# Substitutions in an antibody Fv against exodeoxyribonuclease 7 small subunit

The target is exodeoxyribonuclease 7 small subunit from Myxococcia: MTAPDPALAPATDAAPRFEDLVGELEHIVAQLESGQLPLEKSLEAFERGMGLSKQAAAILDAAELKVEQLAGTATAPRTEPFDPR

Starting Fv, numbered sequentially along each chain: VH: QVQLVQSGAEVKKPGASVKVSCKASGYTSTDYSISWVRQAPGQGLEWMGVIYYDSLEFYAQKLQGRVTMTTDTSTSTAYMELRSLRSDDTAVYYCARLRRASFSVWGQGTTVTVSS VL: DIQMTQSPSSLSASVGDRVTITCRASEDVKNWLSWYQQKPGKAPKLLIYAAKNLYTGVPSRFSGSGSGTDFTLTISSLQPEDFATYYCQQSRALFTFGQGTKLEIK

Co-folded model of the target and the binder:
Amino acid sequence: MTAPDPALAPATDAAPRFEDLVGELEHIVAQLESGQLPLEKSLEAFERGMGLSKQAAAILDAAELKVEQLAGTATAPRTEPFDPR
Amino acid sequence: QVQLVQSGAEVKKPGASVKVSCKASGYTSTDYSISWVRQAPGQGLEWMGVIYYDSLEFYAQKLQGRVTMTTDTSTSTAYMELRSLRSDDTAVYYCARLRRASFSVWGQGTTVTVSS
Amino acid sequence: DIQMTQSPSSLSASVGDRVTITCRASEDVKNWLSWYQQKPGKAPKLLIYAAKNLYTGVPSRFSGSGSGTDFTLTISSLQPEDFATYYCQQSRALFTFGQGTKLEIK
């Protein structure tokens, strides 16, 4: 399962929050660790965990790019008026 | 926030099938998975299965083979179909949003009555 | 296949009482346990997740404790709206509800 889902649909919706993906990943790992899933279900759970991990990584990559863009603009100083009280 | 609205009550004969819908408002398919839970009259809650937003599904062992859960992301609607109905399938059927291992938002319930 | 057993099956209490309801898992579920409240004719509502975390909007008189196999839901001072049926639910190995505890007015 790769990040290029068609059209990144739905484009108007925000990507899942990183915290939600990590929470779902923690839960699927707990289900795998339980030892209660038959082999077929364990493989399905593992595959889901890999998909969640890829989505979480994609969110981190996008955040890293945004930080790099802000760091570029942050090196161009801007004089802010001092706000008297 | 997310609200789940289910389809109306159904009366069925043994051997028939029923398909219950669960429409989300404020829902995005990338954020939410849907679980189905039923409750026979005077009884406790029974987990039936889950369909994750990435379309993976798991079912309770006792229902394996009789139940199918699907989603239609274009309408933000989840479906649960139960086949080969028996009288002991008479219950209220709930959909619930699964988030981080808990059922945080519930539909209003759909009464399915199976009578001979 | 993890079984969840609640105790007691029912109890009577008065407004203002402190009430505890227990839930025991047949196997270690760590902290993957939730508590729900259900009133007659209504859908359940989530109260507690991850054994002890209060869900948004739930009054602070509700609290959860425990880990592993033994869990407790506590209501510190019962209010009239707290008379309901309470369910625990494990989520470590798929999902299983306890049989429920009916809390009635004395």

All structures and binding effects described here are computed, not measured.

## 1. VH tyrosine 52 to lysine

With VH tyrosine 52 changed to lysine, the predicted interaction is greatly weakened. The parent's ring lies against target Arg48, whereas the mutant has no reliable pose. Lysine probably fails by removing that aromatic surface and placing a positive charge beside the arginine.

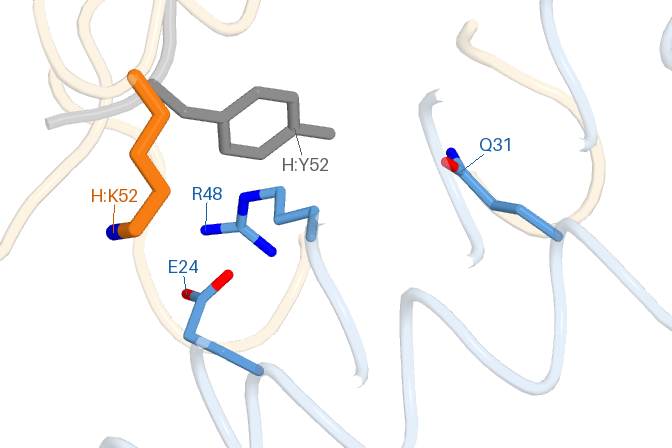
VH tyrosine 52 to lysine on the parent's pose, with the old side chain gray, the new one orange, and target Glu24, Gln31 and Arg48 blue. These views use one predicted model apiece and draw its polar contacts as dashes; the text goes by what most predictions agree on, which may be fewer bonds.

## 2. VH threonine 28 to isoleucine, VL alanine 93 to methionine

This mutant is classed, by prediction, as strongly affinity-reducing. In the parent, VH Thr28 grazes target Asp13 and VL Ala93 rests against target Gln36. The mutant cannot be placed with confidence. Crowding by methionine is plausible, but either substitution could be responsible.

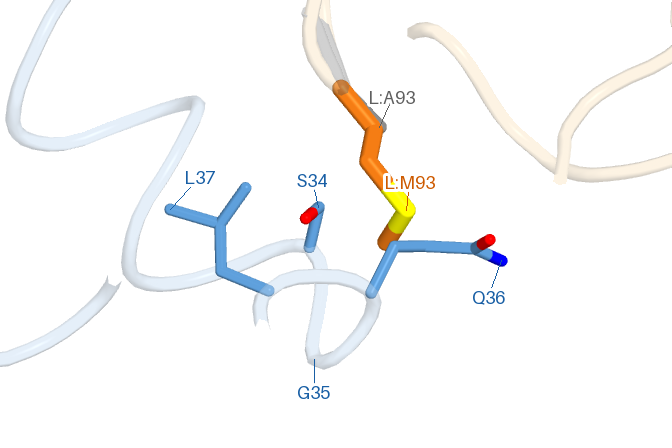
VL alanine 93 to methionine on the parent's pose, with target Ser34, Gln36 and Leu37.

## 3. VH threonine 30 to valine, VL tryptophan 32 to serine

Predicted affinity for this pair is severely compromised. VL Trp32 covers target Glu26, His27 and Ala30, while VH Thr30 only brushes target Pro16. No dependable pose remains, and loss of the broad indole ring is the likelier cause, although it is not tested alone.

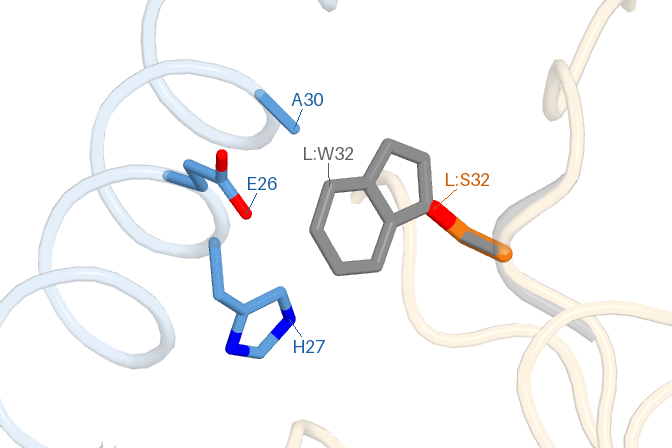
VL tryptophan 32 to serine on the parent's pose, with target Glu26, His27 and Ala30.

## 4. VH aspartate 54 to glutamate, VH glutamate 57 to leucine

With both substitutions, computed affinity is roughly maintained, and the parent is kept. VH Glu54 loses the aspartate's salt bridge to target Arg48, while VH Leu57 turns a marginal contact with target Lys41 into a backbone hydrogen bond. The pose shifts, adding contacts with target Ile28 and Leu37 but separating VH Tyr53 from target Leu52 and Gln55. Gains and losses appear to cancel.

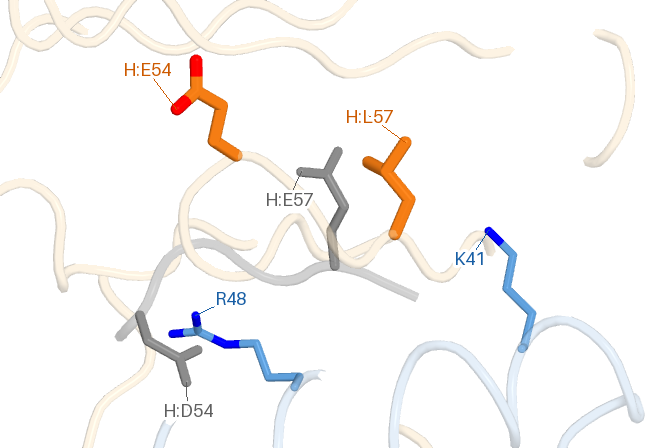
VH aspartate 54 to glutamate and glutamate 57 to leucine, with target Lys41 and Arg48.

## 5. VL arginine 92 to tyrosine

The tyrosine mutant shows better predicted binding and becomes the parent. VL Arg92 meets target Ser34, whereas the tyrosine also reaches target Ala30, suggesting that a flat ring suits these small helical residues. In the shifted pose, VH Phe58 gains target Leu37 and VL Ser91 gains a backbone hydrogen bond to target Gln31. Losses include the salt bridge from VL Lys30 to target Glu33.

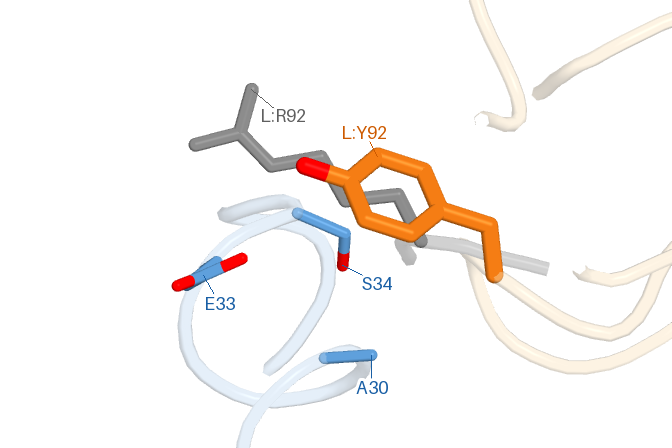
VL arginine 92 to tyrosine, with target Ala30, Glu33 and Ser34.

## 6. VL threonine 56 to lysine

In this mutant, the modelled interaction is essentially preserved, and the parent stays. Although the pose moves, neither residue at this CDR-L2 position holds a lasting contact with the target, which may explain the indifference.

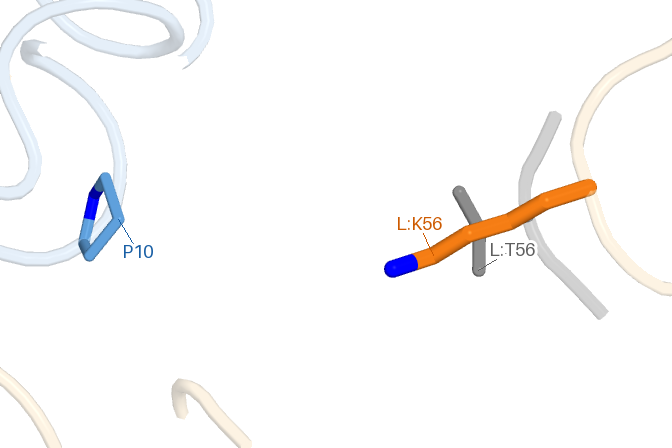
VL threonine 56 to lysine, with target Pro10.

## 7. VH phenylalanine 58 to arginine

The substitution is predicted to be sharply affinity-reducing. VH Phe58 sits against target Leu37 and Lys41, and arginine yields no credible complex. A positive group probably suits neither the nonpolar leucine nor the like-charged lysine.

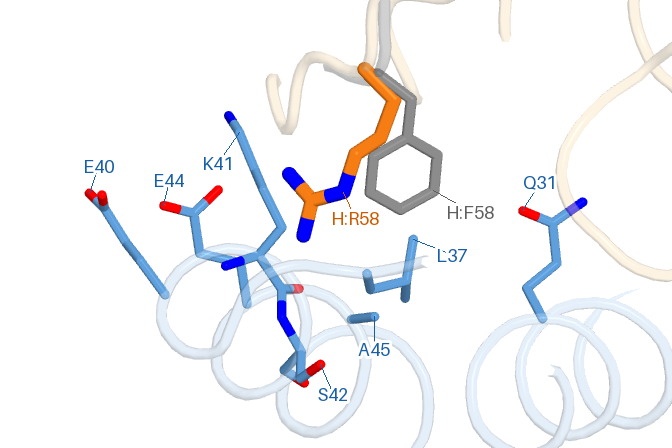
VH phenylalanine 58 to arginine on the parent's pose, with target residues including Leu37, Lys41 and Glu44.

## 8. VH tyrosine 52 to serine, VL leucine 94 to isoleucine

Expected affinity for the double mutant is heavily compromised. Serine removes the VH ring that meets target Arg48, and isoleucine reshapes a VL side chain that skims target Gln31 and Leu37. The pose becomes uncertain, and the two effects cannot be separated.

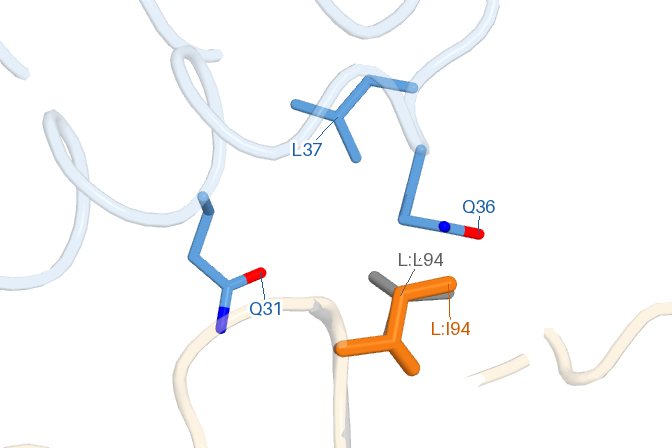
VL leucine 94 to isoleucine on the parent's pose, with target Gln31, Gln36 and Leu37.

## 9. VH tyrosine 52 to lysine, VL serine 91 to glycine

With these substitutions, predicted affinity worsens greatly. In the parent, VH Tyr52 contacts target Arg48, and VL Ser91 makes backbone hydrogen bonds to target His27 and Gln31. The mutant has no trustworthy pose. The lysine alone has the same effect in mutant 1, so little can be concluded about the glycine.

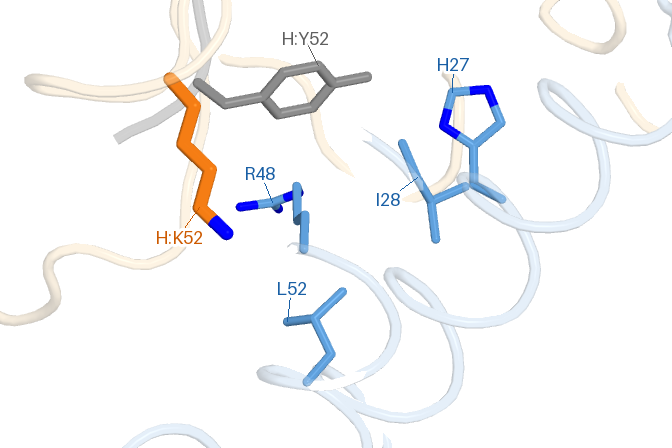
VH tyrosine 52 to lysine on the parent's pose, with target His27, Ile28, Arg48 and Leu52.

## 10. VL serine 91 to threonine, VL alanine 93 to glycine

This mutant shows better modelled binding, and both substitutions are carried forward. VL Thr91 keeps the backbone hydrogen bonds to target His27 and Gln31. VL Gly93 gives up most of the alanine's contact with target Gln36, which now meets VL Ile2. CDR-L3 may fit more easily, but neither substitution can be credited alone.

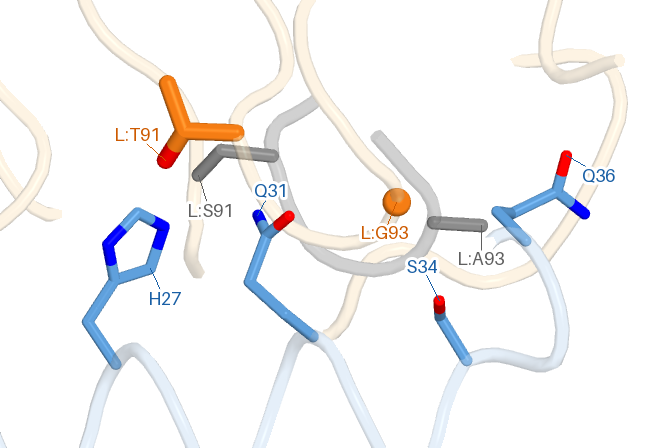
VL serine 91 to threonine and alanine 93 to glycine, with target His27, Gln31, Ser34 and Gln36.

## 11. VL leucine 94 to isoleucine

In the isoleucine mutant, the predicted interaction is weakened. VL Leu94 nestles against target Leu37 and makes a backbone hydrogen bond to target Gln31. Isoleucine only grazes target Gln36, Leu37 and Pro38, and the hydrogen bond passes to VL Gly93. Branching nearer the backbone seems to spoil the fit.

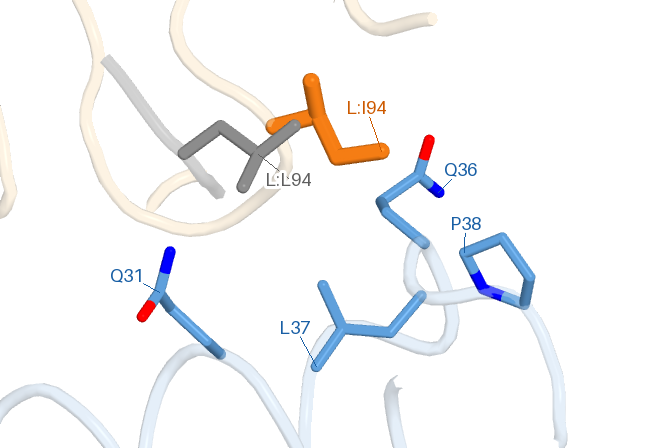
VL leucine 94 to isoleucine, with target Gln31, Gln36, Leu37 and Pro38.

## 12. VH phenylalanine 58 to lysine, VH arginine 97 to lysine

The computed classification for this pair is strongly affinity-reducing. In the parent, VH Phe58 contacts target Leu37 and Lys41, and VH Arg97 forms a salt bridge with target Asp13. No reliable pose survives. This echoes mutant 7, with its positive charge at VH position 58, although VH Lys97 may contribute.

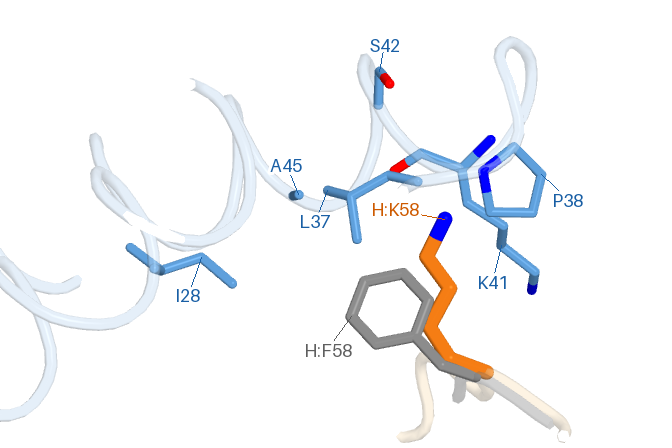
VH phenylalanine 58 to lysine on the parent's pose, with target residues including Ile28, Leu37 and Lys41.

## 13. VH tyrosine 52 to phenylalanine

Predicted affinity with phenylalanine is about unaltered, and tyrosine is retained. Both rings lie against target Arg48, suggesting that the hydroxyl adds little in this pose.

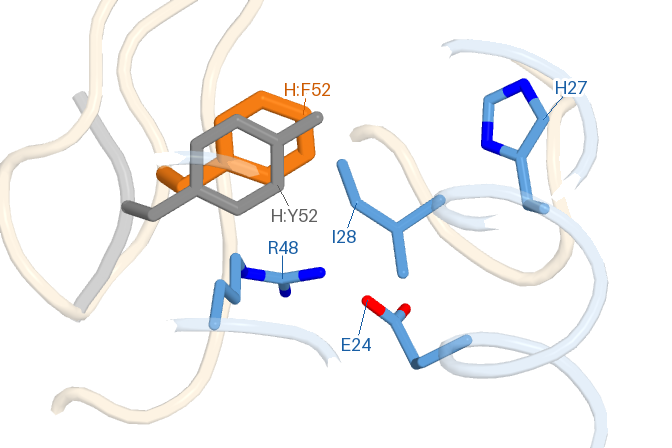
VH tyrosine 52 to phenylalanine, with target Glu24, His27, Ile28 and Arg48.

## 14. VH aspartate 54 to alanine, VH phenylalanine 58 to leucine

With this pair, expected affinity improves, and the mutant becomes the parent. VH Leu58 keeps the contacts with target Leu37 and Lys41, while VH Ala54 gives up the salt bridge to target Arg48. The pose shifts, bringing VH Tyr52 against target Ile28 and breaking a backbone hydrogen bond from VH Arg100 to target Glu24. Better nonpolar fit may outweigh the polar losses, but each substitution's share is unknown.

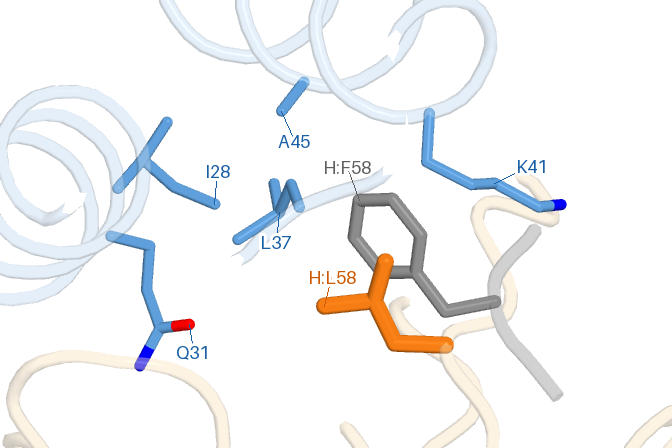
VH phenylalanine 58 to leucine, with target residues including Ile28, Leu37 and Lys41.

## 15. VH serine 55 to glycine

The glycine mutant shows better predicted binding and is carried forward. VH Ser55 has no persistent contact, and glycine only brushes target Glu44 and Arg48. The pose shifts, however: VH Tyr52 leaves target Arg48 to lie against and hydrogen-bond with target His27, and VH Ser33 bonds to target Glu24. VH Glu57 loses a salt bridge to target Lys41. Glycine probably acts indirectly, letting CDR-H2 settle differently.

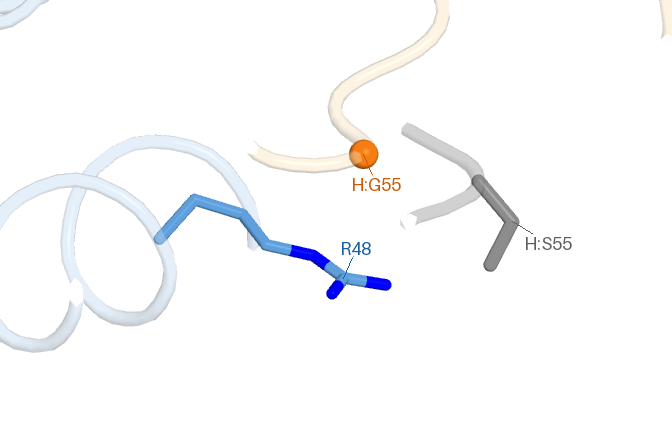
VH serine 55 to glycine, with target Arg48.

## 16. VL glycine 93 to proline

In the proline mutant, the computed interaction is greatly weakened, and glycine is kept. Proline replaces glancing contacts with closer ones at target Ser34 and Gln36 and a backbone hydrogen bond to target Gln31. Yet VH Tyr52 swings from target His27 back to Arg48, and VH Ser33 loses target Glu24. The rigid ring may gain local contact at the cost of displacing VH.

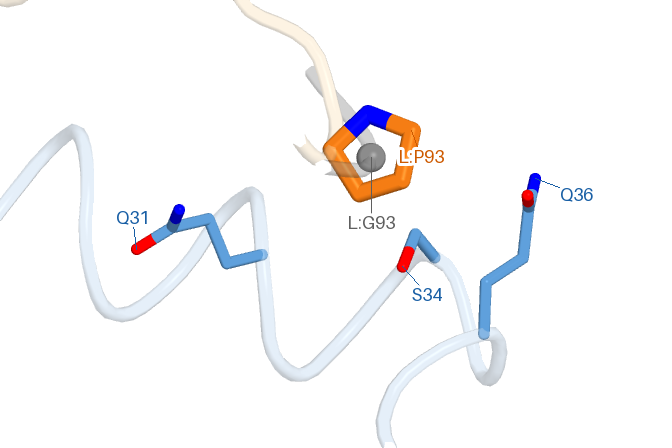
VL glycine 93 to proline, with target Gln31, Ser34 and Gln36.

## The best design and what the target favors

Mutant 15 is the best design: VH: QVQLVQSGAEVKKPGASVKVSCKASGYTSTDYSISWVRQAPGQGLEWMGVIYYAGLELYAQKLQGRVTMTTDTSTSTAYMELRSLRSDDTAVYYCARLRRASFSVWGQGTTVTVSS VL: DIQMTQSPSSLSASVGDRVTITCRASEDVKNWLSWYQQKPGKAPKLLIYAAKNLYTGVPSRFSGSGSGTDFTLTISSLQPEDFATYYCQQTYGLFTFGQGTKLEIK

It carries VH Ala54, Gly55 and Leu58 with VL Thr91, Tyr92 and Gly93. Its predicted binding is far better than that of the starting Fv, and its interface is modelled with confidence.

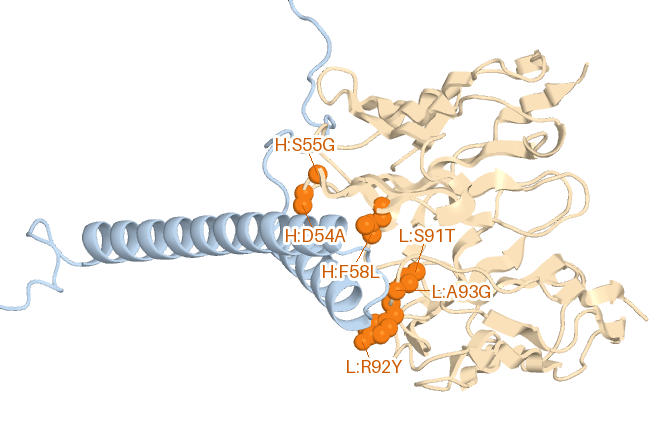
The final complex, with the target pale blue, the binder pale orange and side chains that differ from the start as orange spheres.

In VH, the predictions favor an aromatic ring at position 52, against target Glu24, His27 and Ile28, and a nonpolar side chain at 58, against target Leu37 and Lys41. They also favor glycine at VH 55 and, alongside VH Leu58, alanine at 54. The unchanged VH Tyr53 and Leu56 add further packing, and VH Arg99 pairs with target Asp20.

In VL, they favor tyrosine at 92 over target Ala30 and Ser34, leucine at 94 against target Leu37, and threonine 91 together with glycine 93, in a loop that makes backbone hydrogen bonds to target His27 and Gln31. VL Trp32 is probably worth keeping.

The predictions disfavor positive charge at VH 52 or 58, isoleucine at VL 94, and proline, or possibly other bulky residues, at VL 93.